# Designing a nanobody against the electron transfer subunit of dihydroorotate dehydrogenase

The starting design is a 126-residue nanobody set against a helical patch of its target, the electron transfer subunit of a bacterial dihydroorotate dehydrogenase. Every structure and outcome here is computed, and none comes from a binding measurement.

Target sequence: MIVVKSTVINTERLQGNIFLQKIRSPEIASLIKPGEFLNIKVSESTSPLLRRPFSVADVEDEFIYLIFNVAGEGTQLLSEKREGELLDVLGPLGRGFNLNDDFESAVLVVGGIGAAPFPFVTRMLENRKKIITFIGGRTSADVITYGMKNVFSATDDGSGGFKGTVVDLLLTKVNEFRSAYVKVFGCGPTPMLRALKEFCLEYDLNCEVSTECAMACGFGICQGCPIESTEQHDKYLLVCKDGPVFNIKDIVI

Starting design: QVQLQESGGGLVAAGGSLRLSCAASGNTAGTVTMGWYRQAPGKERELVASIRRAGRTSYADSVKGRFTISRDNAKNTVYLAMASLKPEDTAVYYCAASSTFRVGSYELPLSDVRYWGQGTQVTVSS

In silico complex, binder last:
């Protein structure tokens, strides 16, 4: 991992409070892998709570893309960064998705801002594997399709696509994808990941999830991002150090 | 659409055993939870046992230790092995299946049942 100053190239609104930001960061762009994250300090102020973890949405040459929602002071400040401004970026961090497992089809399962890592996953797989993408949200405003392929959507209120949860949608289509060697990749809110884990265990599917619980330090010092291991009762892993990506069999959600 | 066909009911003496079977046909992949309800004369249907595709089970207190539910996903069939039968177990037994995925619960509440079998009579003589 390295600390660099990275230049904001463009910040644009995708939809609602969801932003796509392009930054120039040649060193990190050459190293970062899908499912890894960056820790970004968005303010020059003395506030220690303004350094935040962000999933990498894609890489193009020397450029890194971020997808994030405005949810607090840190993300508000990040969304206001203009072309030419500098960000203090620490990364690559964490353990990303294993895209080299033995599978023929990738099933991407996305909830809300959990969309963030999946354009990169999609680009890395699209010429090697079949891709099916399932995107869930409360409403159609939460359905982020940027950079994804073969998309089916579910909304709790029915405002876009299937009415129900994304796992309900998976259930309606389970015969269509489980007849091949399938790997499931998930990222989204904890209730979605819990449902996805139970679904994948129910159908004996190989599944990795990105657990984006609140990370404070992003490199394992503060102990602020624990997740329970299935290996031992009362054993905890750190999302920022041991993850954020885990096989569903290794964690309790 | 799923169709459920029960078999294995009949007359048995108290203390005896029976094994019920329920074969599912049609679009069975979506039947996550299957199970057995029973209805004695003059009473409401009550859940007896349920089982998830992965094999996790739930039992009514009145049958724990005496009844065993099992599932063969390759045959799309659910079984109820009933032992130490009592006259109180006399009822019509119905196979039931849900198309709803519940997280953290392995029961089959009546509100979740999408498909019912025709029922099979179990009569336990004293």
């Amino acid at each position: 991992m390295i600390v660099v100053k990275s230049t904001v190239i463009n910040t644009e609104r995708l939809q609602g409070n969801i932003f796509l930001q392009k930054i120039r960061s040649p060193e990190i762009a050459s190293l970062i892998k899908p499912g890894e994250f960056l820790n970004i300090k968005v303010s020059e102020s003395t506030s220690p709570l303004l350094r935040r973890p962000f999933s990498v949405a894609d890489v193009e040459d020397e450029f890194i893309y971020l997808i994030f929602n405005v949810a607090g002071e840190g993300t508000q400040l990040l969304s206001e960064k203009r072309e030419g401004e500098l960000l203090d970026v620490l990364g690559p961090l964490g353990r990303g998705f294993n895209l080299n497992d033995d599978f023929e089809s990738a099933v991407l399962v996305v909830g809300g801002i959990g969309a963030a890592p999946f354009p990169f996953v999609t680009r890395m797989l699209e010429n090697r594997k079949k891709i099916i993408t399932f995107i869930g949200g409360r409403t159609s405003a939460d359905v982020i399709t940027y950079g994804m392929k073969n998309v089916f959507s579910a909304t709790d209120d029915g405002s876009g696509g299937f009415k129900g949860t994304v796992v309900d949608l998976l259930l309606t289509k389970v015969n269509e994808f489980r007849s091949a060697y399938v790997k499931v990749f998930g990222c989204g809110p904890t209730p979605m990941l819990r449902a996805l884990k139970e679904f994948c265990l129910e159908y004996d599917l190989n599944c990795e999830v990105s657990t984006e619980c609140a990370m404070a330090c992003g490199f394992g010092i503060c102990q602020g991002c624990p997740i329970e291991s299935t290996e031992q009762h009362d054993k905890y892993l750190l999302v920022c150090k041991d993850g954020p990506v885990f096989n569903i069999k290794d964690i309790v959600i | 659409q799923v169709q459920l066909q029960e078999s294995g009911g009949g007359l048995v003496a108290a203390g005896g055993s029976l094994r019920l079977s329920c074969a599912a046909s049609g679009n069975t992949a979506g039947t996550v939870t299957m199970g057995w309800y029973r209805q004695a004369p003059g009473k409401e249907r009550e859940l007896v046992a349920s089982i998830r595709r992965a094999g996790r089970t739930s039992y009514a207190d009145s049958v724990k230790g005496r009844f065993t539910i099992s599932r063969d996903n390759a045959k799309n069939t659910v079984y109820l092995a009933m032992a130490s039968l009592k006259p109180e177990d006399t009822a019509v037994y119905y196979c039931a299946a849900s198309s709803t995925f519940r997280v953290g619960s392995y029961e089959l509440p009546l509100s979740d049942v999408r498909y019912w079998g025709q029922g099979t009579q179990v009569t336990v003589s004293s």

Residues are numbered sequentially along each chain, not by an antibody scheme. All edits are to the binder, and every residue named from V167 upward belongs to the target.

In CDR1, the binder's A29 makes a backbone hydrogen bond to target Y203, and V32 rests against L171 and E202. In CDR2, R52 forms salt bridges with target E198 and E202, while R53 and A54 make backbone hydrogen bonds to E202. R53 also lies against Y203 and near the like charge of R178. In CDR3, F101 covers target V167, E198, F199 and E202, V103 meets R194 and A195, and G104 makes a backbone hydrogen bond to E198.

Each trial is compared with the template, the best design so far.

## Trial 1: A29V

Problem: What happens when alanine 29 in CDR1 becomes the branched valine?

Solution: Predicted binding is much weaker, so the template stands. A29 makes a backbone hydrogen bond to target Y203, whereas the variant cannot be placed reliably on the target. Valine can form the same backbone bond, and the contacts do not explain so large a drop.

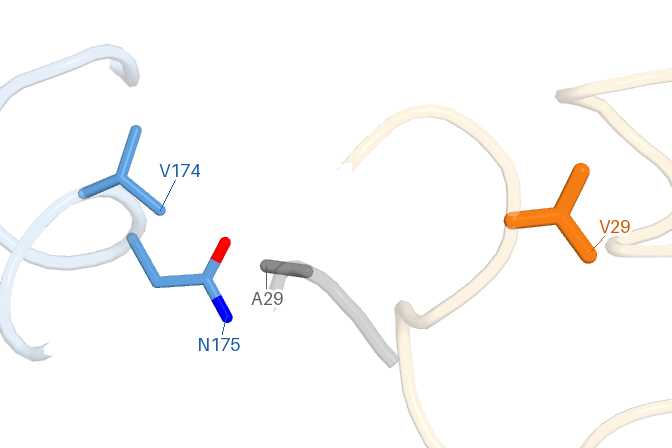
A29V laid onto the template's pose near V174 and N175, with the old side chain gray, the new one orange and target residues blue. Here and below, any dashes link polar atoms that lie close in one sampled model; only those that persist from model to model count as bonds in the text.

## Trial 2: V103P

Problem: How does the design fare with proline at position 103 of CDR3?

Solution: Predicted binding is stronger, and V103P enters the template. Valine touches target R194 and A195, while proline keeps only A195. Nearby, the binder's F101 gains contact with A195 and gives up E202. Proline restricts the backbone, so it may hold the loop in a shape that suits this small nonpolar spot.

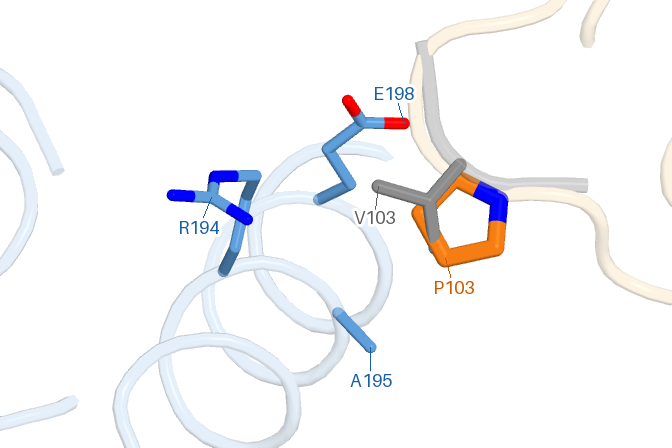
V103P beside target R194, A195 and E198.

## Trial 3: G30T

Problem: What follows from giving position 30 in CDR1 a threonine side chain?

Solution: The edit strengthens predicted binding and is carried forward. Glycine only grazes target L171 and Y203. Threonine is similarly peripheral but also brushes V174, and the binder's V32 loses contact with E202. These small shifts explain little, though threonine may steady the loop while offering a methyl group to a nonpolar surface.

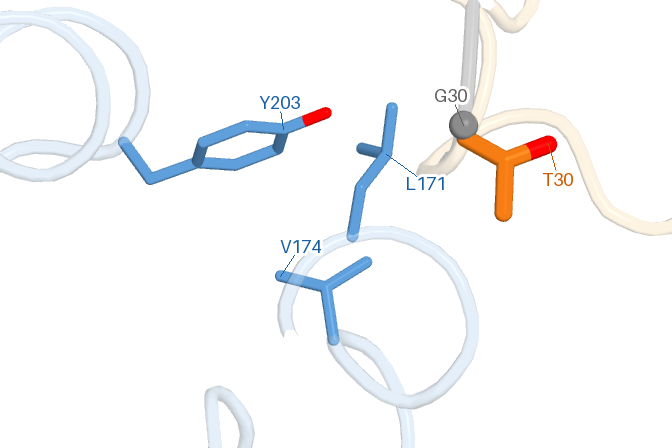
G30T with target L171, V174 and Y203.

## Trial 4: A29V+S99Q+F101L

Problem: What is the effect of valine in CDR1 together with glutamine and leucine in CDR3?

Solution: This combination has weaker predicted binding and is dropped. V29 keeps the backbone bond to target Y203 and now meets V174, N175 and R178, so valine can fit here. Q99, like serine, only skims L171. L101 retains E198 and F199 but loses the ring's reach to V167 and A195. The binder's V32 and P103 pick up E202 and R194, respectively. Reduced nonpolar coverage at 101 is a plausible cost, but the edits cannot be separated.

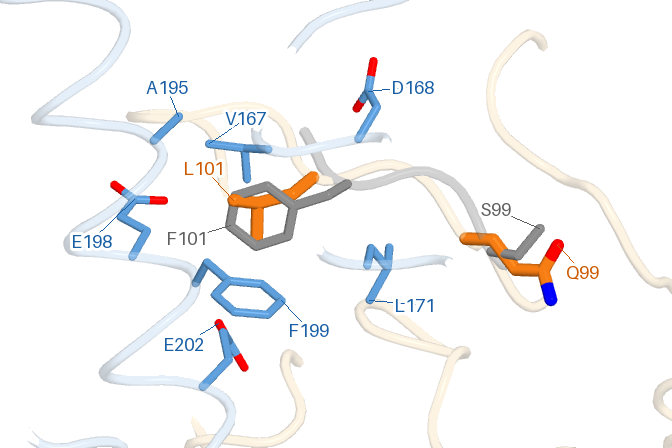
F101L and S99Q among target V167, D168, L171, A195, E198, F199 and E202.

## Trial 5: A29F+T31I+S105I

Problem: How do three more hydrophobic side chains in CDR1 and CDR3 affect the design?

Solution: Stronger binding is predicted, and all three edits join the template. F29 preserves the backbone bond to target Y203 and lays its ring against V174, N175, R178 and Y203. I31 lightly touches Y203, which threonine does not steadily reach, and position 105 has no lasting contact before or after. The binder's Y106 now rests on E198, and its R53 is no longer close to target R178. The ring's packing and the eased repulsion are likely contributors, although no edit is tested alone here.

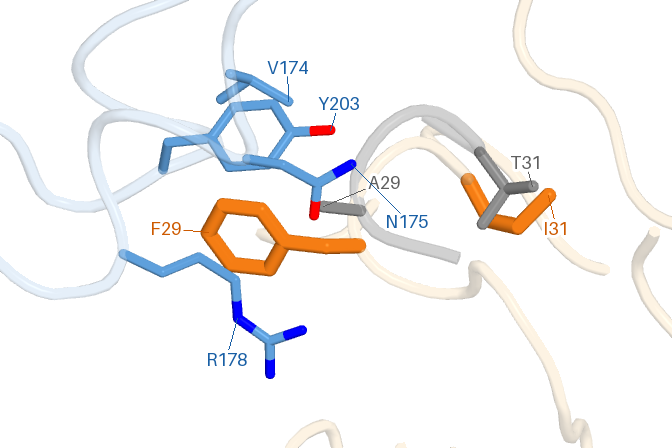
A29F and T31I near target V174, N175, R178 and Y203.

## Trial 6: P109R+S111E+R114N

Problem: What comes of rearranging the charges in the later part of CDR3?

Solution: Predicted binding becomes stronger, and the template takes all three edits. None of these positions steadily touches the target, with either the old or the new residues. The only interface change is a lost hydrogen bond between the binder's Y106 and target E198. The contacts leave the gain unexplained; an indirect effect on loop shape is possible.

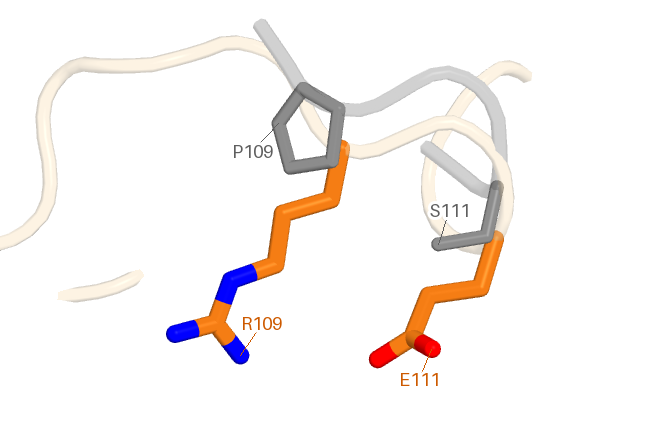
P109R and S111E, with no target residue close enough to be drawn.

## Trial 7: N27F+F29M+F101L

Problem: What happens when position 27 gains an aromatic ring while 29 and 101 lose theirs?

Solution: The variant is rejected, with much weaker predicted binding. In the template, the binder's N27 hydrogen-bonds to target N175, and F29 and F101 each cover a broad patch. The variant yields no dependable bound structure. Phenylalanine cannot replace asparagine's side-chain bond, and methionine and leucine lack flat rings, so several losses may add up.

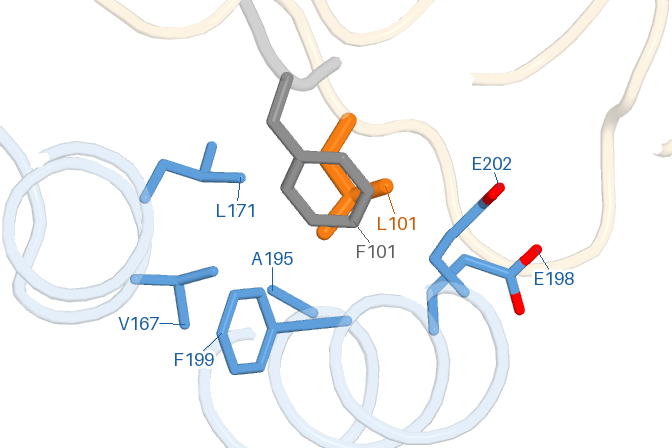
F101L with target V167, L171, A195, E198, F199 and E202.

## Trial 8: F29R

Problem: How does arginine compare with phenylalanine at position 29?

Solution: Arginine makes predicted binding much weaker, and F29 stays. The ring lies against target V174, N175, R178 and Y203, while the arginine variant has no trustworthy placement. A positive charge beside R178 and the nonpolar V174 is probably a poor match.

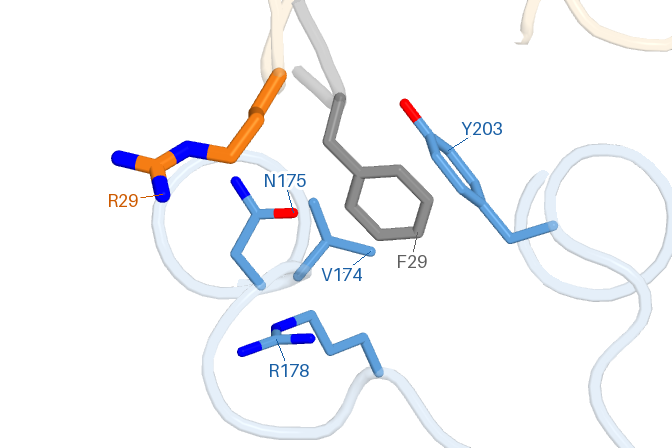
F29R near target V174, N175, R178 and Y203.

## Trial 9: F29V+R52K+R102H

Problem: What results from valine at 29 combined with replacing an arginine in each of CDR2 and CDR3?

Solution: Much weaker binding is predicted, leaving the template unchanged. V29 keeps the backbone bond to target Y203 but no longer lies against that residue. K52 still touches E202, yet arginine's salt bridges to E198 and E202 are gone. H102, like arginine, only grazes E198, and the binder's Y106 loses its packing there. Lysine's shorter reach and more compact charge may suit the glutamate pair less well, though the drop belongs to the whole set.

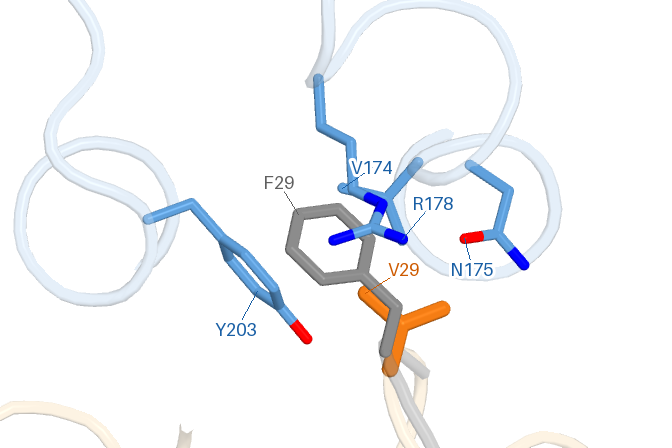
F29V beside target V174, N175, R178 and Y203.

## Trial 10: P103N

Problem: What does the polar asparagine do at position 103?

Solution: Predicted binding turns much weaker, so proline remains. P103 simply rests on target A195. N103 touches R194 as well and hydrogen-bonds to the A195 backbone and to E198, while the binder's Y106 also gains a bond to E198. More contacts therefore need not mean a better design. Since proline outperforms both valine and asparagine, its backbone constraint may matter more than added contacts.

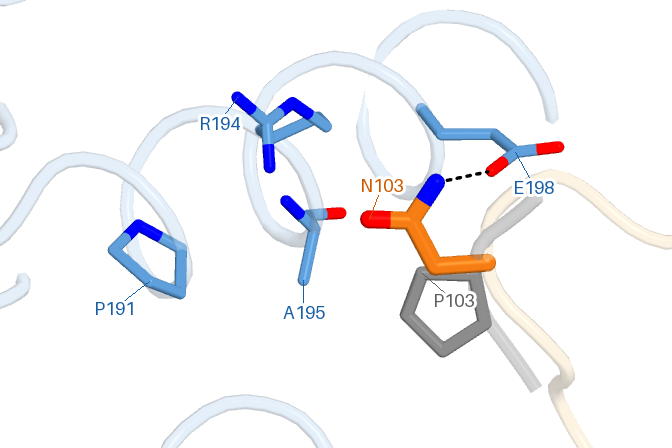
P103N with target P191, R194, A195 and E198.

## Trial 11: R53N+G104W+Y106F

Problem: How does the design respond to asparagine in CDR2 plus tryptophan and phenylalanine in CDR3?

Solution: The set gives much weaker predicted binding and is discarded. In the template, the binder's R53 lies along target E202 and Y203, G104 makes a backbone bond to E198, and Y106 rests against E198. No reliable complex emerges for the variant. Tryptophan may crowd a place where the backbone approaches the target closely, but the shorter N53 or the lost hydroxyl at 106 could also matter.

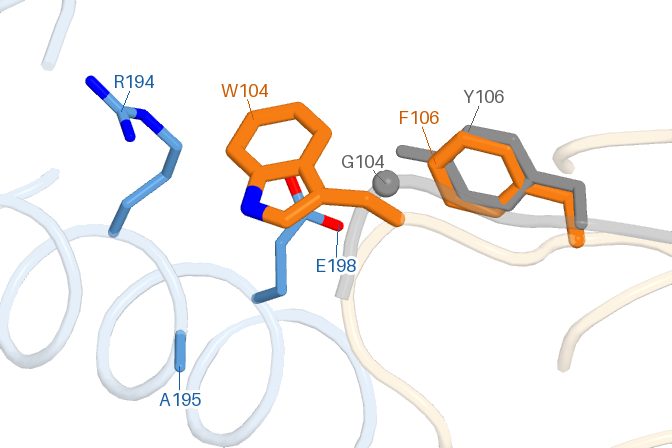
G104W and Y106F near target R194, A195 and E198.

## Trial 12: V32R+R53S+Y106Q

Problem: What is the outcome of a polar or charged replacement in each CDR?

Solution: Binding is predicted to be much weaker, and none of the edits is kept. The template's V32 sits against target L171, R53 against E202 and Y203, and Y106 against E198. The variant's position is too uncertain to assign contacts. Arginine seems ill suited to a leucine neighbor, and serine and glutamine offer less packing surface than the residues they replace, but the individual effects are unknown.

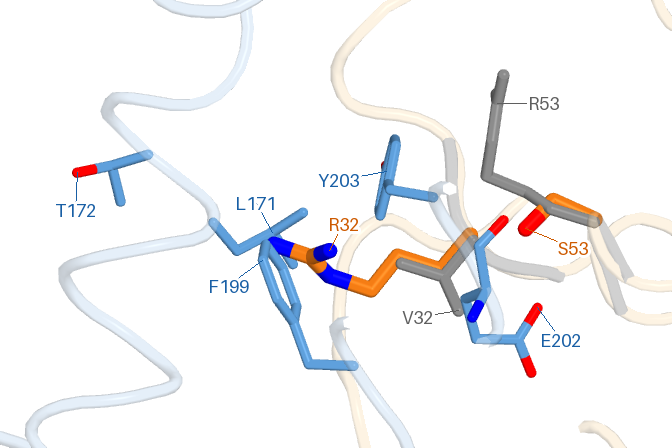
V32R and R53S laid onto the template's pose, with target L171, T172, F199, E202 and Y203.

## Trial 13: F29S

Problem: What changes with a small polar serine at position 29?

Solution: Serine leaves predicted binding weaker, and the template holds. S29 keeps the backbone bond to target Y203 and adds a hydrogen bond to N175, but the ring's packing against V174, N175, R178 and Y203 disappears. The binder's R53 is again near the like charge of R178. This single edit suggests that the ring is worth more than the added polar bond.

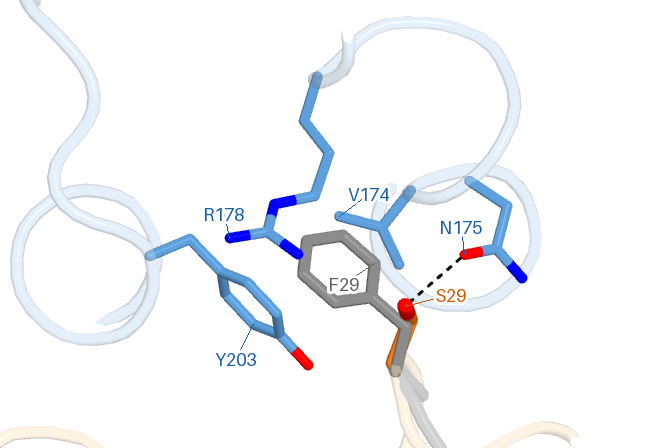
F29S with target V174, N175, R178 and Y203.

## Trial 14: T30D

Problem: How does a negative charge at position 30 affect the design?

Solution: Predicted binding is much weaker with aspartate, so T30 is retained. Threonine lightly touches target L171, V174, N175 and Y203, whereas the variant lacks a credible bound arrangement. This largely nonpolar patch probably offers little compensation for stripping water from a carboxylate.

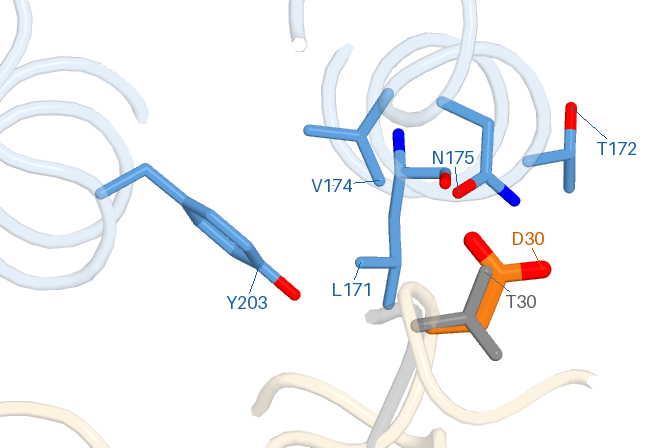
T30D laid onto the template's pose near target L171, T172, V174, N175 and Y203.

## The final design

The best design overall comes from trial 6 and carries A29F+G30T+T31I+V103P+S105I+P109R+S111E+R114N. Its predicted binding is much stronger than that of the starting design, and its interface is modelled with confidence.

Final sequence: QVQLQESGGGLVAAGGSLRLSCAASGNTFTIVTMGWYRQAPGKERELVASIRRAGRTSYADSVKGRFTISRDNAKNTVYLAMASLKPEDTAVYYCAASSTFRPGIYELRLEDVNYWGQGTQVTVSS

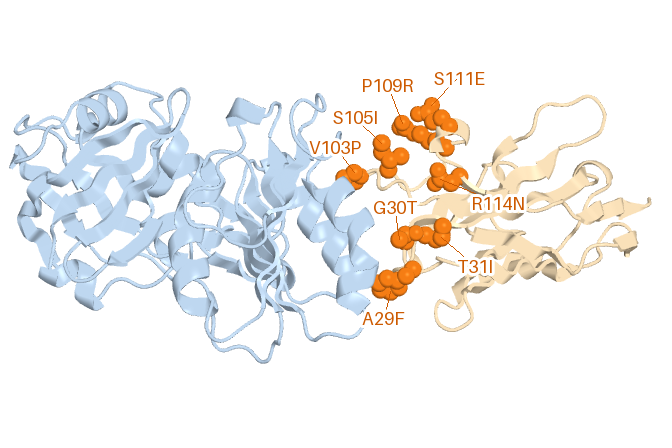
The whole final complex, with the target pale blue, the binder pale orange and side chains that differ from the start as orange spheres.

## What this target wants from a binder

In CDR1, the predictions favor an aromatic ring at 29 against target V174, N175, R178 and Y203, with neutral threonine at 30. In CDR3, they favor proline at 103 against target A195.

Other interface positions change only in combinations, or not at all, so their preferences are less certain. The favored design keeps polar N27 for target N175, nonpolar V32 for L171, R52 for the acidic E198 and E202, and the long R53 along E202 and Y203. It also keeps aromatic F101 over V167, A195, E198 and F199, and Y106 against E198. Small A54 and G104 make backbone bonds to E202 and E198, respectively.

The predictions argue against arginine at 29, aspartate at 30, and trading the ring at 29 or the proline at 103 for extra hydrogen bonds. More tentatively, they discourage lysine at 52, leucine at 101, charge at 32 and bulk at 104.